Biochemist: The target is a DUF1905 domain-containing protein from Novosphingobium, possibly a single domain of it: MTGEVHHFTTPLWRWQNESQGSWHFITVPSPVDEALSAHALMQRLELGRRRGFGAIKVRIQIGESQWDTSAFPLRDTGWAIPVSAKIRKAEALSEGDMVDVTLGF

The starting design is an 84-residue minibinder: NLEEVEEELLEAAEEAFKEVFPDEDVEDQFEIIKKLSLDDKAAYFGAAFFIMKKNFDTSDPRVKNLIKVLDSLIKKLKELAAAQ

A model of the two together, with the target as the first chain:
Amino acid sequence: MTGEVHHFTTPLWRWQNESQGSWHFITVPSPVDEALSAHALMQRLELGRRRGFGAIKVRIQIGESQWDTSAFPLRDTGWAIPVSAKIRKAEALSEGDMVDVTLGF
Amino acid sequence: NLEEVEEELLEAAEEAFKEVFPDEDVEDQFEIIKKLSLDDKAAYFGAAFFIMKKNFDTSDPRVKNLIKVLDSLIKKLKELAAAQ
């Protein structure tokens, strides 16, 4: 992780799709979402263009699990980070659980 | 073989992304994605699938094609991850 590390607690939420089944995410809350947005702007200025959807590479820790993933900008609010079935099983997480997150970007 | 099918679907997804996002550095993004574990790839493309369906015009044939390719890719990645 680089020099910026942020801590927050946020609920795990679920999105259901007919074809793909259930997907699980957390939303990065204020004020961390503003910090992430500022980081994304700086990265865009350095690169001269956006990367994909504007997704930002992050390092995340939940419980004992630590891994690299992407934060995806939501149209109206904040950033969503997917939480895979492997991580949910390892950390005994279910929809609605409050999740303590350490995030680096 | 399963690895060959994954590579073909990843290439199809990259091309579909380029059609939707011609001004983005899709190739650089895919070089990063290719290094992810199967579970993390599935999570990435699942998030992309969610965003495409929620935030984009799904009547656009390029968006429809990307959604279709993502659907196939995610299913394959989950199959591979389950097989470990």

What does the site look like?

Structural biologist: The target's strands present aromatic residues, including Trp13, Trp15, Trp23, Phe25 and Phe72. One of its loops carries Arg49, Arg50 and Arg51, followed by Gly52 and Phe53. All structures and binding effects here are computed, not measured.

Biochemist: What does changing binder phenylalanine 49 to serine, in helix 3, do?

Structural biologist: Predicted binding is reduced. Neither this design nor the start can be placed reliably on the target. In related designs that can, Phe49 lies against target Trp15, Asn17 and Gln20, a surface serine may be too small to cover.

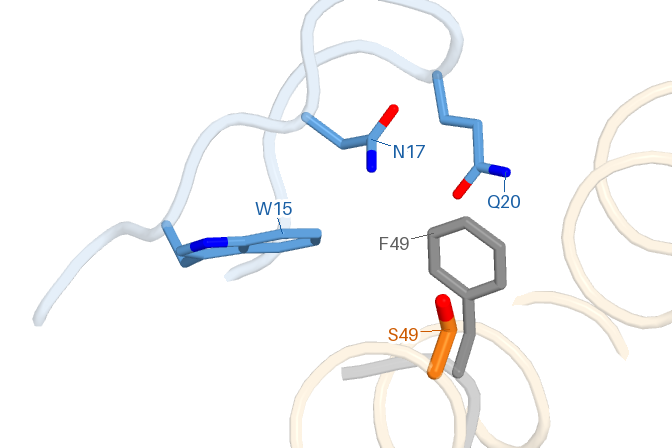
Phenylalanine 49 (gray) to serine (orange), with target Trp15, Asn17 and Gln20 in blue. Each close-up shows one of several predicted models, with close polar atoms joined by dashes; the text goes by what most predictions agree on, which may be fewer bonds.

Biochemist: And glutamate 24 to tyrosine, in the binder loop after helix 1?

Structural biologist: Predicted binding is essentially unchanged, so the start remains the running best. A charge gives way to a polar aromatic ring, but neither has dependable contacts to compare.

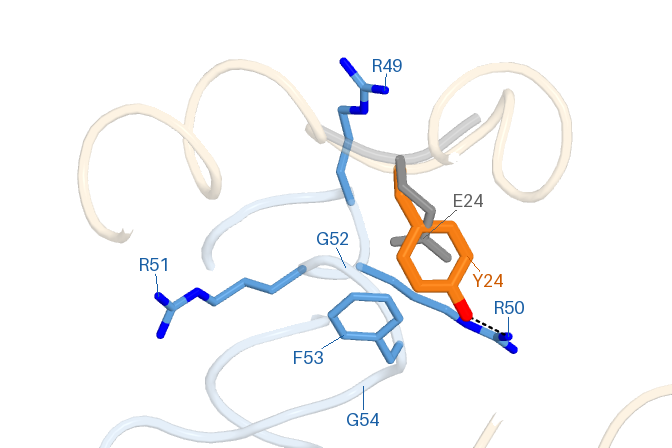
Glutamate 24 to tyrosine, with target Arg49 through Gly54.

Biochemist: How about phenylalanine 50 to leucine, in helix 3?

Structural biologist: That design is less likely to bind, by the model. Its placement is uncertain, but in related designs Phe50 meets target Trp13, Trp15 and Phe25. Leucine may fill that aromatic patch less well.

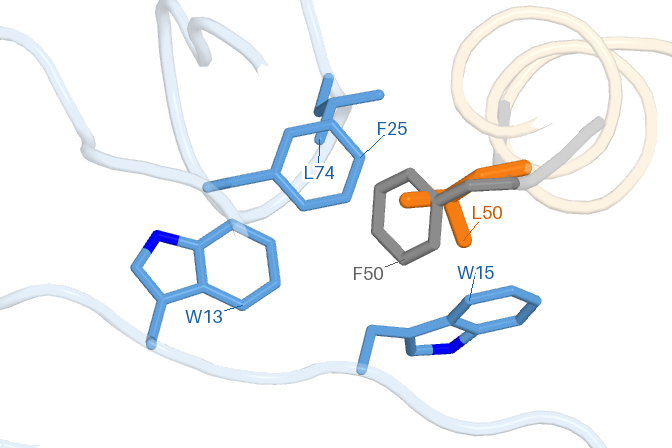
Phenylalanine 50 to leucine, with target Trp13, Trp15, Phe25 and Leu74.

Biochemist: Back in the loop, what about glutamate 24 to leucine?

Structural biologist: It is a predicted loss. Since tyrosine is tolerated, the position may prefer a side chain that can hydrogen-bond, though there is no trustworthy geometry to confirm that.

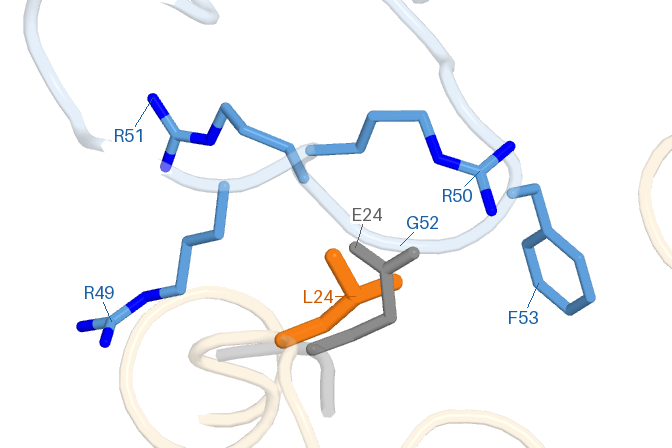
Glutamate 24 to leucine, with target Arg49 through Phe53.

Biochemist: What comes of lysine 78 to glutamate, in helix 4?

Structural biologist: The charge reversal is predicted to destabilize the complex. Contacts here are unresolved, but in related designs Lys78 donates a hydrogen bond to the backbone of target Gln20, which glutamate's carboxylate cannot do.

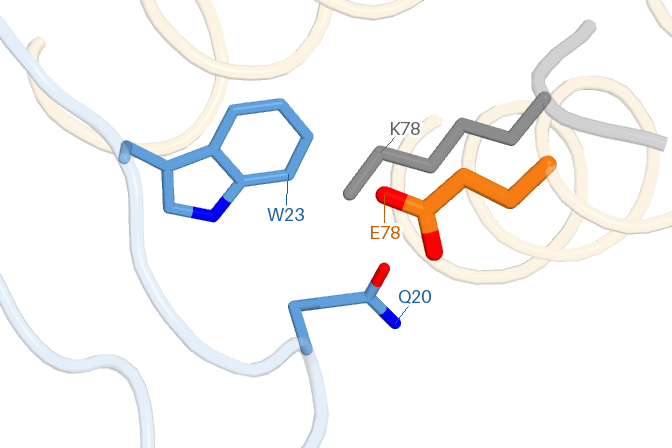
Lysine 78 to glutamate, with target Gln20 and Trp23.

Biochemist: And phenylalanine 49 to tryptophan?

Structural biologist: Predicted binding is reduced, again without a reliable placement. With both a smaller and a larger residue losing, I infer that phenylalanine's size suits this spot.

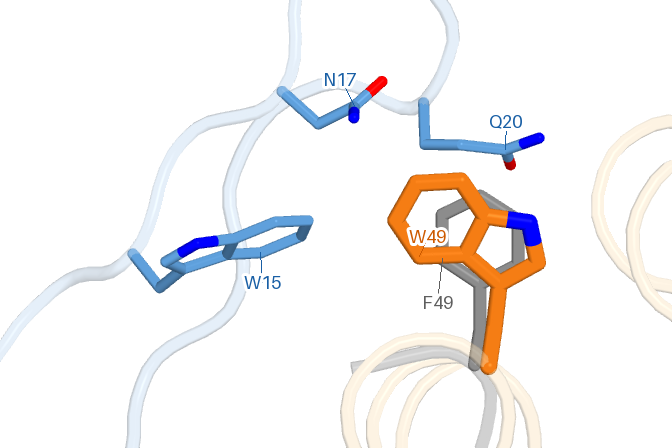
Phenylalanine 49 to tryptophan, with target Trp15, Asn17 and Gln20.

Biochemist: What about glycine 46 to isoleucine, one helical turn earlier?

Structural biologist: The design is about as likely to bind as the start, by the model. The added bulk has no evident benefit or cost, and the uncertain structure cannot say why.

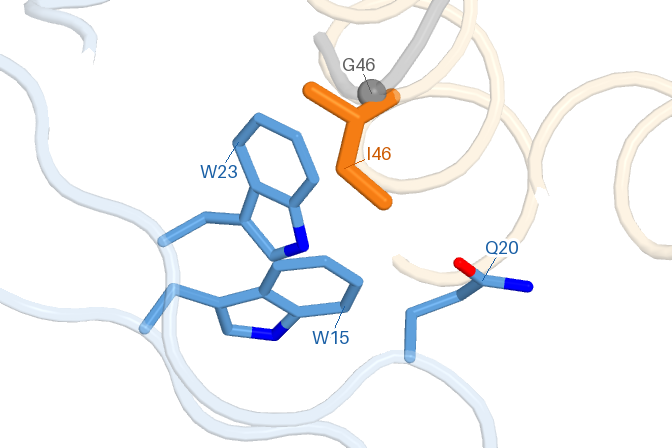
Glycine 46 to isoleucine, with target Trp15, Gln20 and Trp23.

Biochemist: How does methionine 52 to leucine, also in helix 3, fare?

Structural biologist: Predicted binding is about the same, so methionine stays. Leu52 does settle against target Phe53, whereas the start has no dependable placement, but that contact brings no clear advantage.

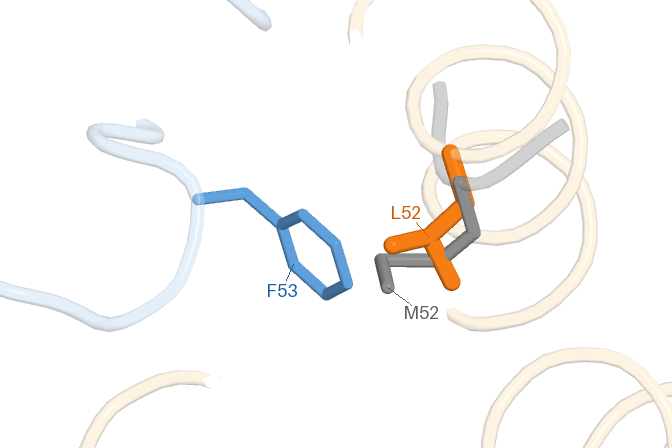
Methionine 52 to leucine, with target Phe53.

Biochemist: And tyrosine 44 to methionine, in the same helix?

Structural biologist: That is a predicted loss, with unresolved contacts. In related designs Tyr44 rests on target Phe72 and hydrogen-bonds to Ser70, so its ring and hydroxyl may both matter.

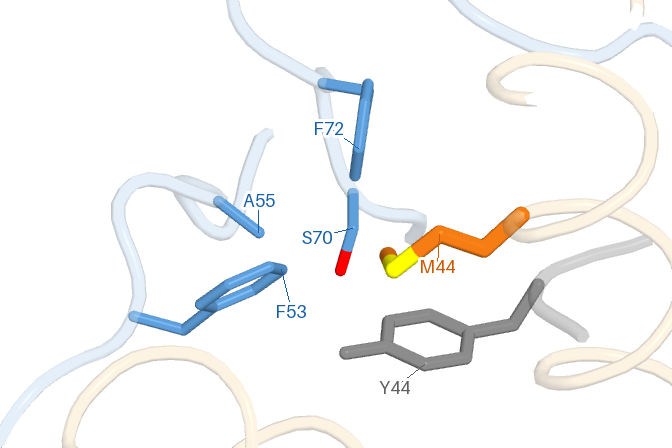
Tyrosine 44 to methionine, with target Phe53, Ala55, Ser70 and Phe72.

Biochemist: What does alanine 42 to isoleucine, nearby, do?

Structural biologist: Predicted binding is improved, making this the running best. The alanine design has no settled placement, while Ile42 sits against target Trp23. The larger hydrophobic side chain plausibly anchors helix 3 on the indole ring.

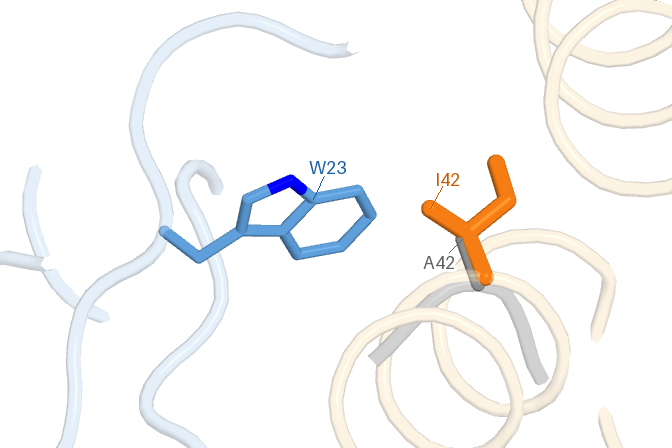
Alanine 42 to isoleucine, with target Trp23.

Biochemist: Keeping Ile42, what about isoleucine 32 to aspartate, in helix 2?

Structural biologist: It is predicted to stabilize the complex and is carried forward. Ile32 only grazes target Arg51, whereas Asp32 forms salt bridges with Arg51 and Lys57. Binder Asp28 also gains one to Arg51. An acid appears to suit this basic patch better.

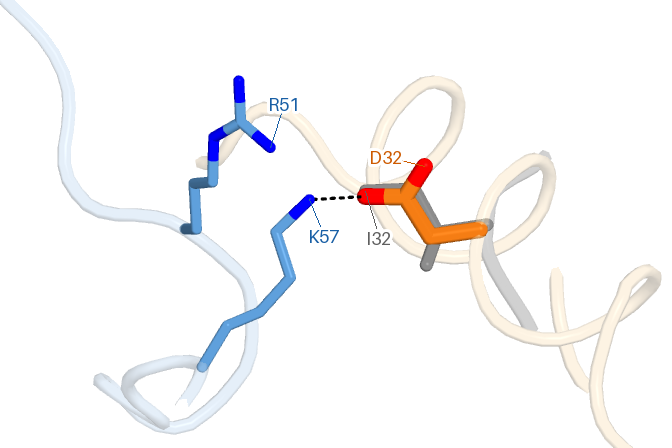
Isoleucine 32 to aspartate, with target Arg51 and Lys57.

Biochemist: And glutamate 24 to aspartate?

Structural biologist: A predicted gain, so it joins the running best. Glu24 lies along target Arg50 to Gly52 and hydrogen-bonds to the Gly52 backbone. Asp24 keeps that packing, bonds to the Phe53 backbone instead and adds a salt bridge to Arg50. The backbones of binder Asp23 and Asp24 also bond to target Arg49. The shorter side chain seems to position the same charge better.

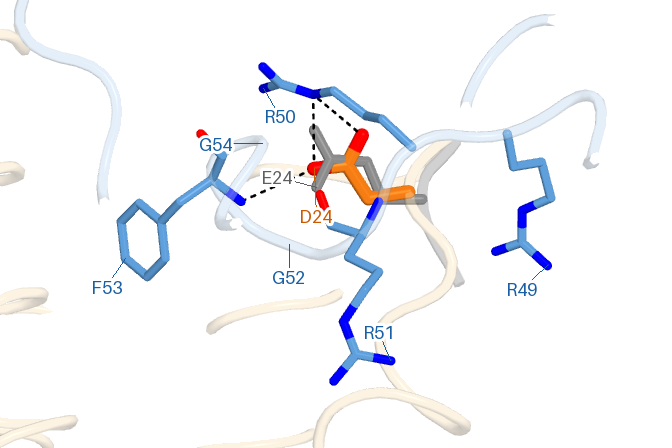
Glutamate 24 to aspartate, with target Arg49 through Gly54.

Biochemist: What happens with lysine 54 to tyrosine, in helix 3?

Structural biologist: The design is less likely to bind, by the model. Both residues touch target Trp15, and tyrosine adds a hydrogen bond to it, plus one from its backbone to target Arg75. Binder Lys75 gains a bond to target Ser19, while binder Lys78 loses its bond to Gln20. These contacts do not readily explain the loss.

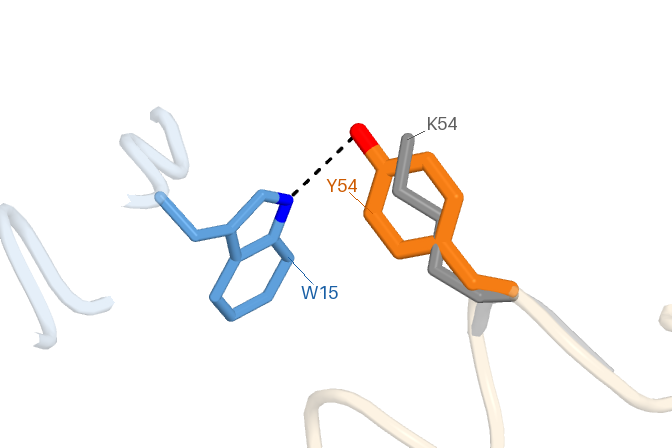
Lysine 54 to tyrosine, with target Trp15.

Biochemist: And next door, asparagine 55 to alanine?

Structural biologist: Predicted binding is reduced. Both residues contact target Arg75, so the cause is unclear, though a polar amide may partner arginine better than a methyl group does.

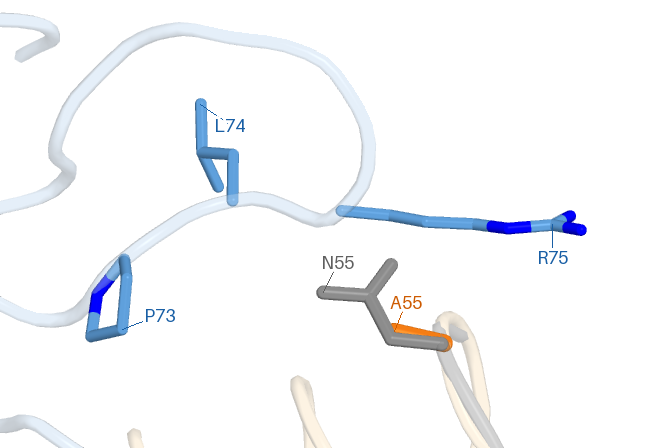
Asparagine 55 to alanine, with target Pro73, Leu74 and Arg75.

Biochemist: How about alanine 48 to methionine, midway along helix 3?

Structural biologist: This design is more likely to bind, by the model, and becomes the running best. Alanine reaches only target Phe53, while methionine spans Phe53 and Phe72. Binder Ala43 and Phe56 gain contacts with target Ser84 and Phe53 respectively, and binder Tyr44 hydrogen-bonds to Ser70. Filling the space between the rings may seat the whole helix better.

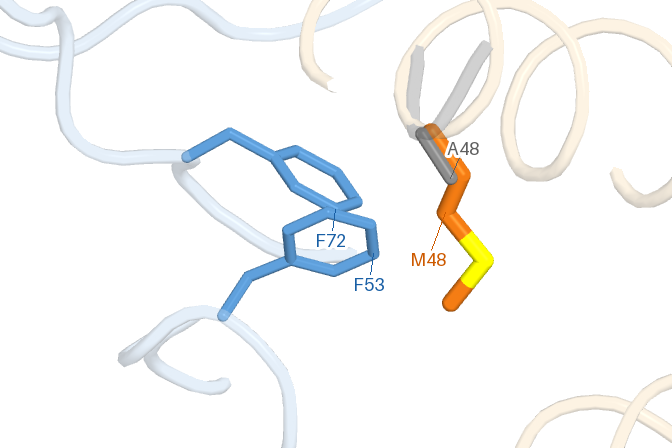
Alanine 48 to methionine, with target Phe53 and Phe72.

Biochemist: What about phenylalanine 21 to leucine, in the loop after helix 1?

Structural biologist: Predicted binding is improved, and the change is kept. Leucine retains the contact with target Phe53 and adds Gly52, while binder Asp28 gains a backbone hydrogen bond to target Arg51. The smaller side chain may let the two loops fit more closely.

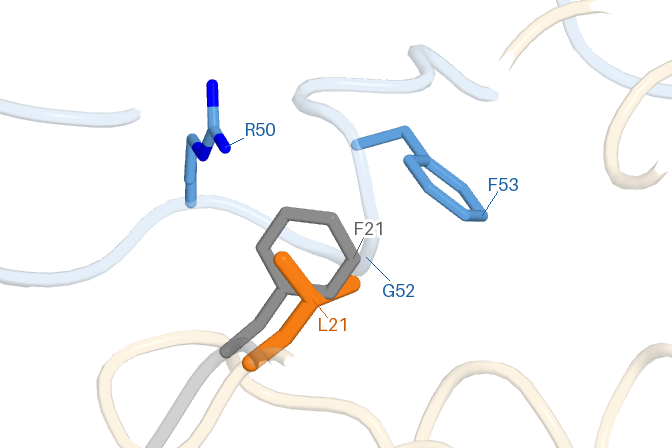
Phenylalanine 21 to leucine, with target Arg50, Gly52 and Phe53.

Biochemist: And aspartate 24 to leucine?

Structural biologist: That is a large predicted loss. Leucine still touches target Arg50 and Arg51, but the salt bridge, the Gly52 contact and the hydrogen bonds to Arg49 and Phe53 disappear. Binder Asp23 and Asp25 also lose contacts with Arg49, suggesting that Asp24 organizes this whole polar network.

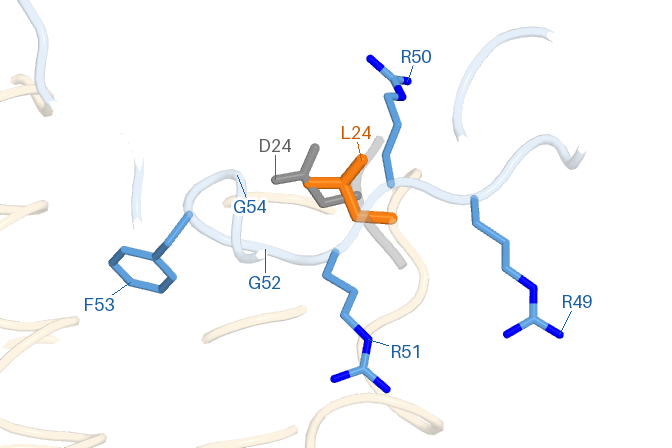
Aspartate 24 to leucine, with target Arg49 through Gly54.

Biochemist: What does glutamine 29 to glutamate, in helix 2, do?

Structural biologist: It is predicted to destabilize the complex. Glutamate keeps the contact with target Arg51 and a hydrogen bond to the Gly52 backbone, but no longer packs against Gly52. A neutral amide may fit beside that backbone better than another charge, despite the nearby arginines.

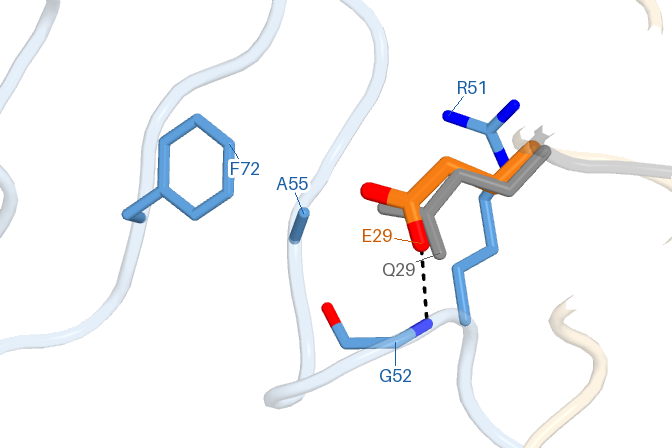
Glutamine 29 to glutamate, with target Arg51, Gly52, Ala55 and Phe72.

Biochemist: Which design ranks best overall?

Structural biologist: The one combining Leu21, Asp24, Asp32, Ile42 and Met48: NLEEVEEELLEAAEEAFKEVLPDDDVEDQFEDIKKLSLDDKIAYFGAMFFIMKKNFDTSDPRVKNLIKVLDSLIKKLKELAAAQ

By the model, it is far more likely to bind than the start, and its interface is predicted with confidence.

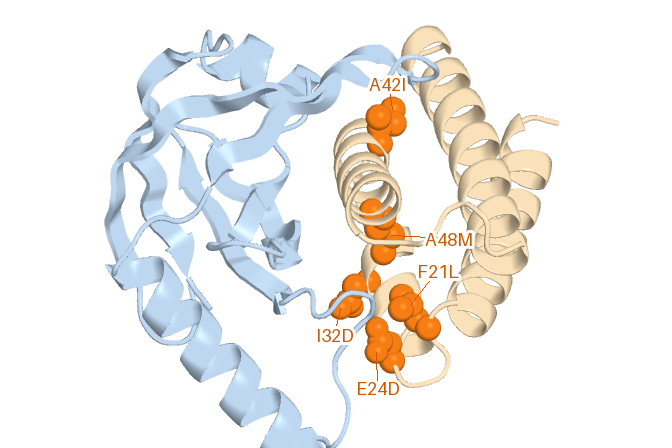
The final complex, with the target pale blue, the binder pale orange and side chains that differ from the start as orange spheres.

Biochemist: So what does this target want from a binder?

Structural biologist: The predictions favor short acids at binder positions 24 and 32, facing target Arg50, Arg51 and Lys57, with a neutral glutamine at 29. They also favor hydrophobic side chains sized to the target's rings: Ile42 on Trp23, Met48 across Phe53 and Phe72, and Leu21 beside Phe53. Binder Tyr44, Phe49, Phe50 and Lys78 appear worth keeping, although their replacements come from designs with uncertain placements. Lys54 and Asn55 also outrank their alternatives.

The predictions argue against leucine at 24, shrinking or enlarging Phe49, removing the rings at 44 and 50, and adding acid at 29 or 78. Negative charge is favored where it pairs directly with the target's basic side chains.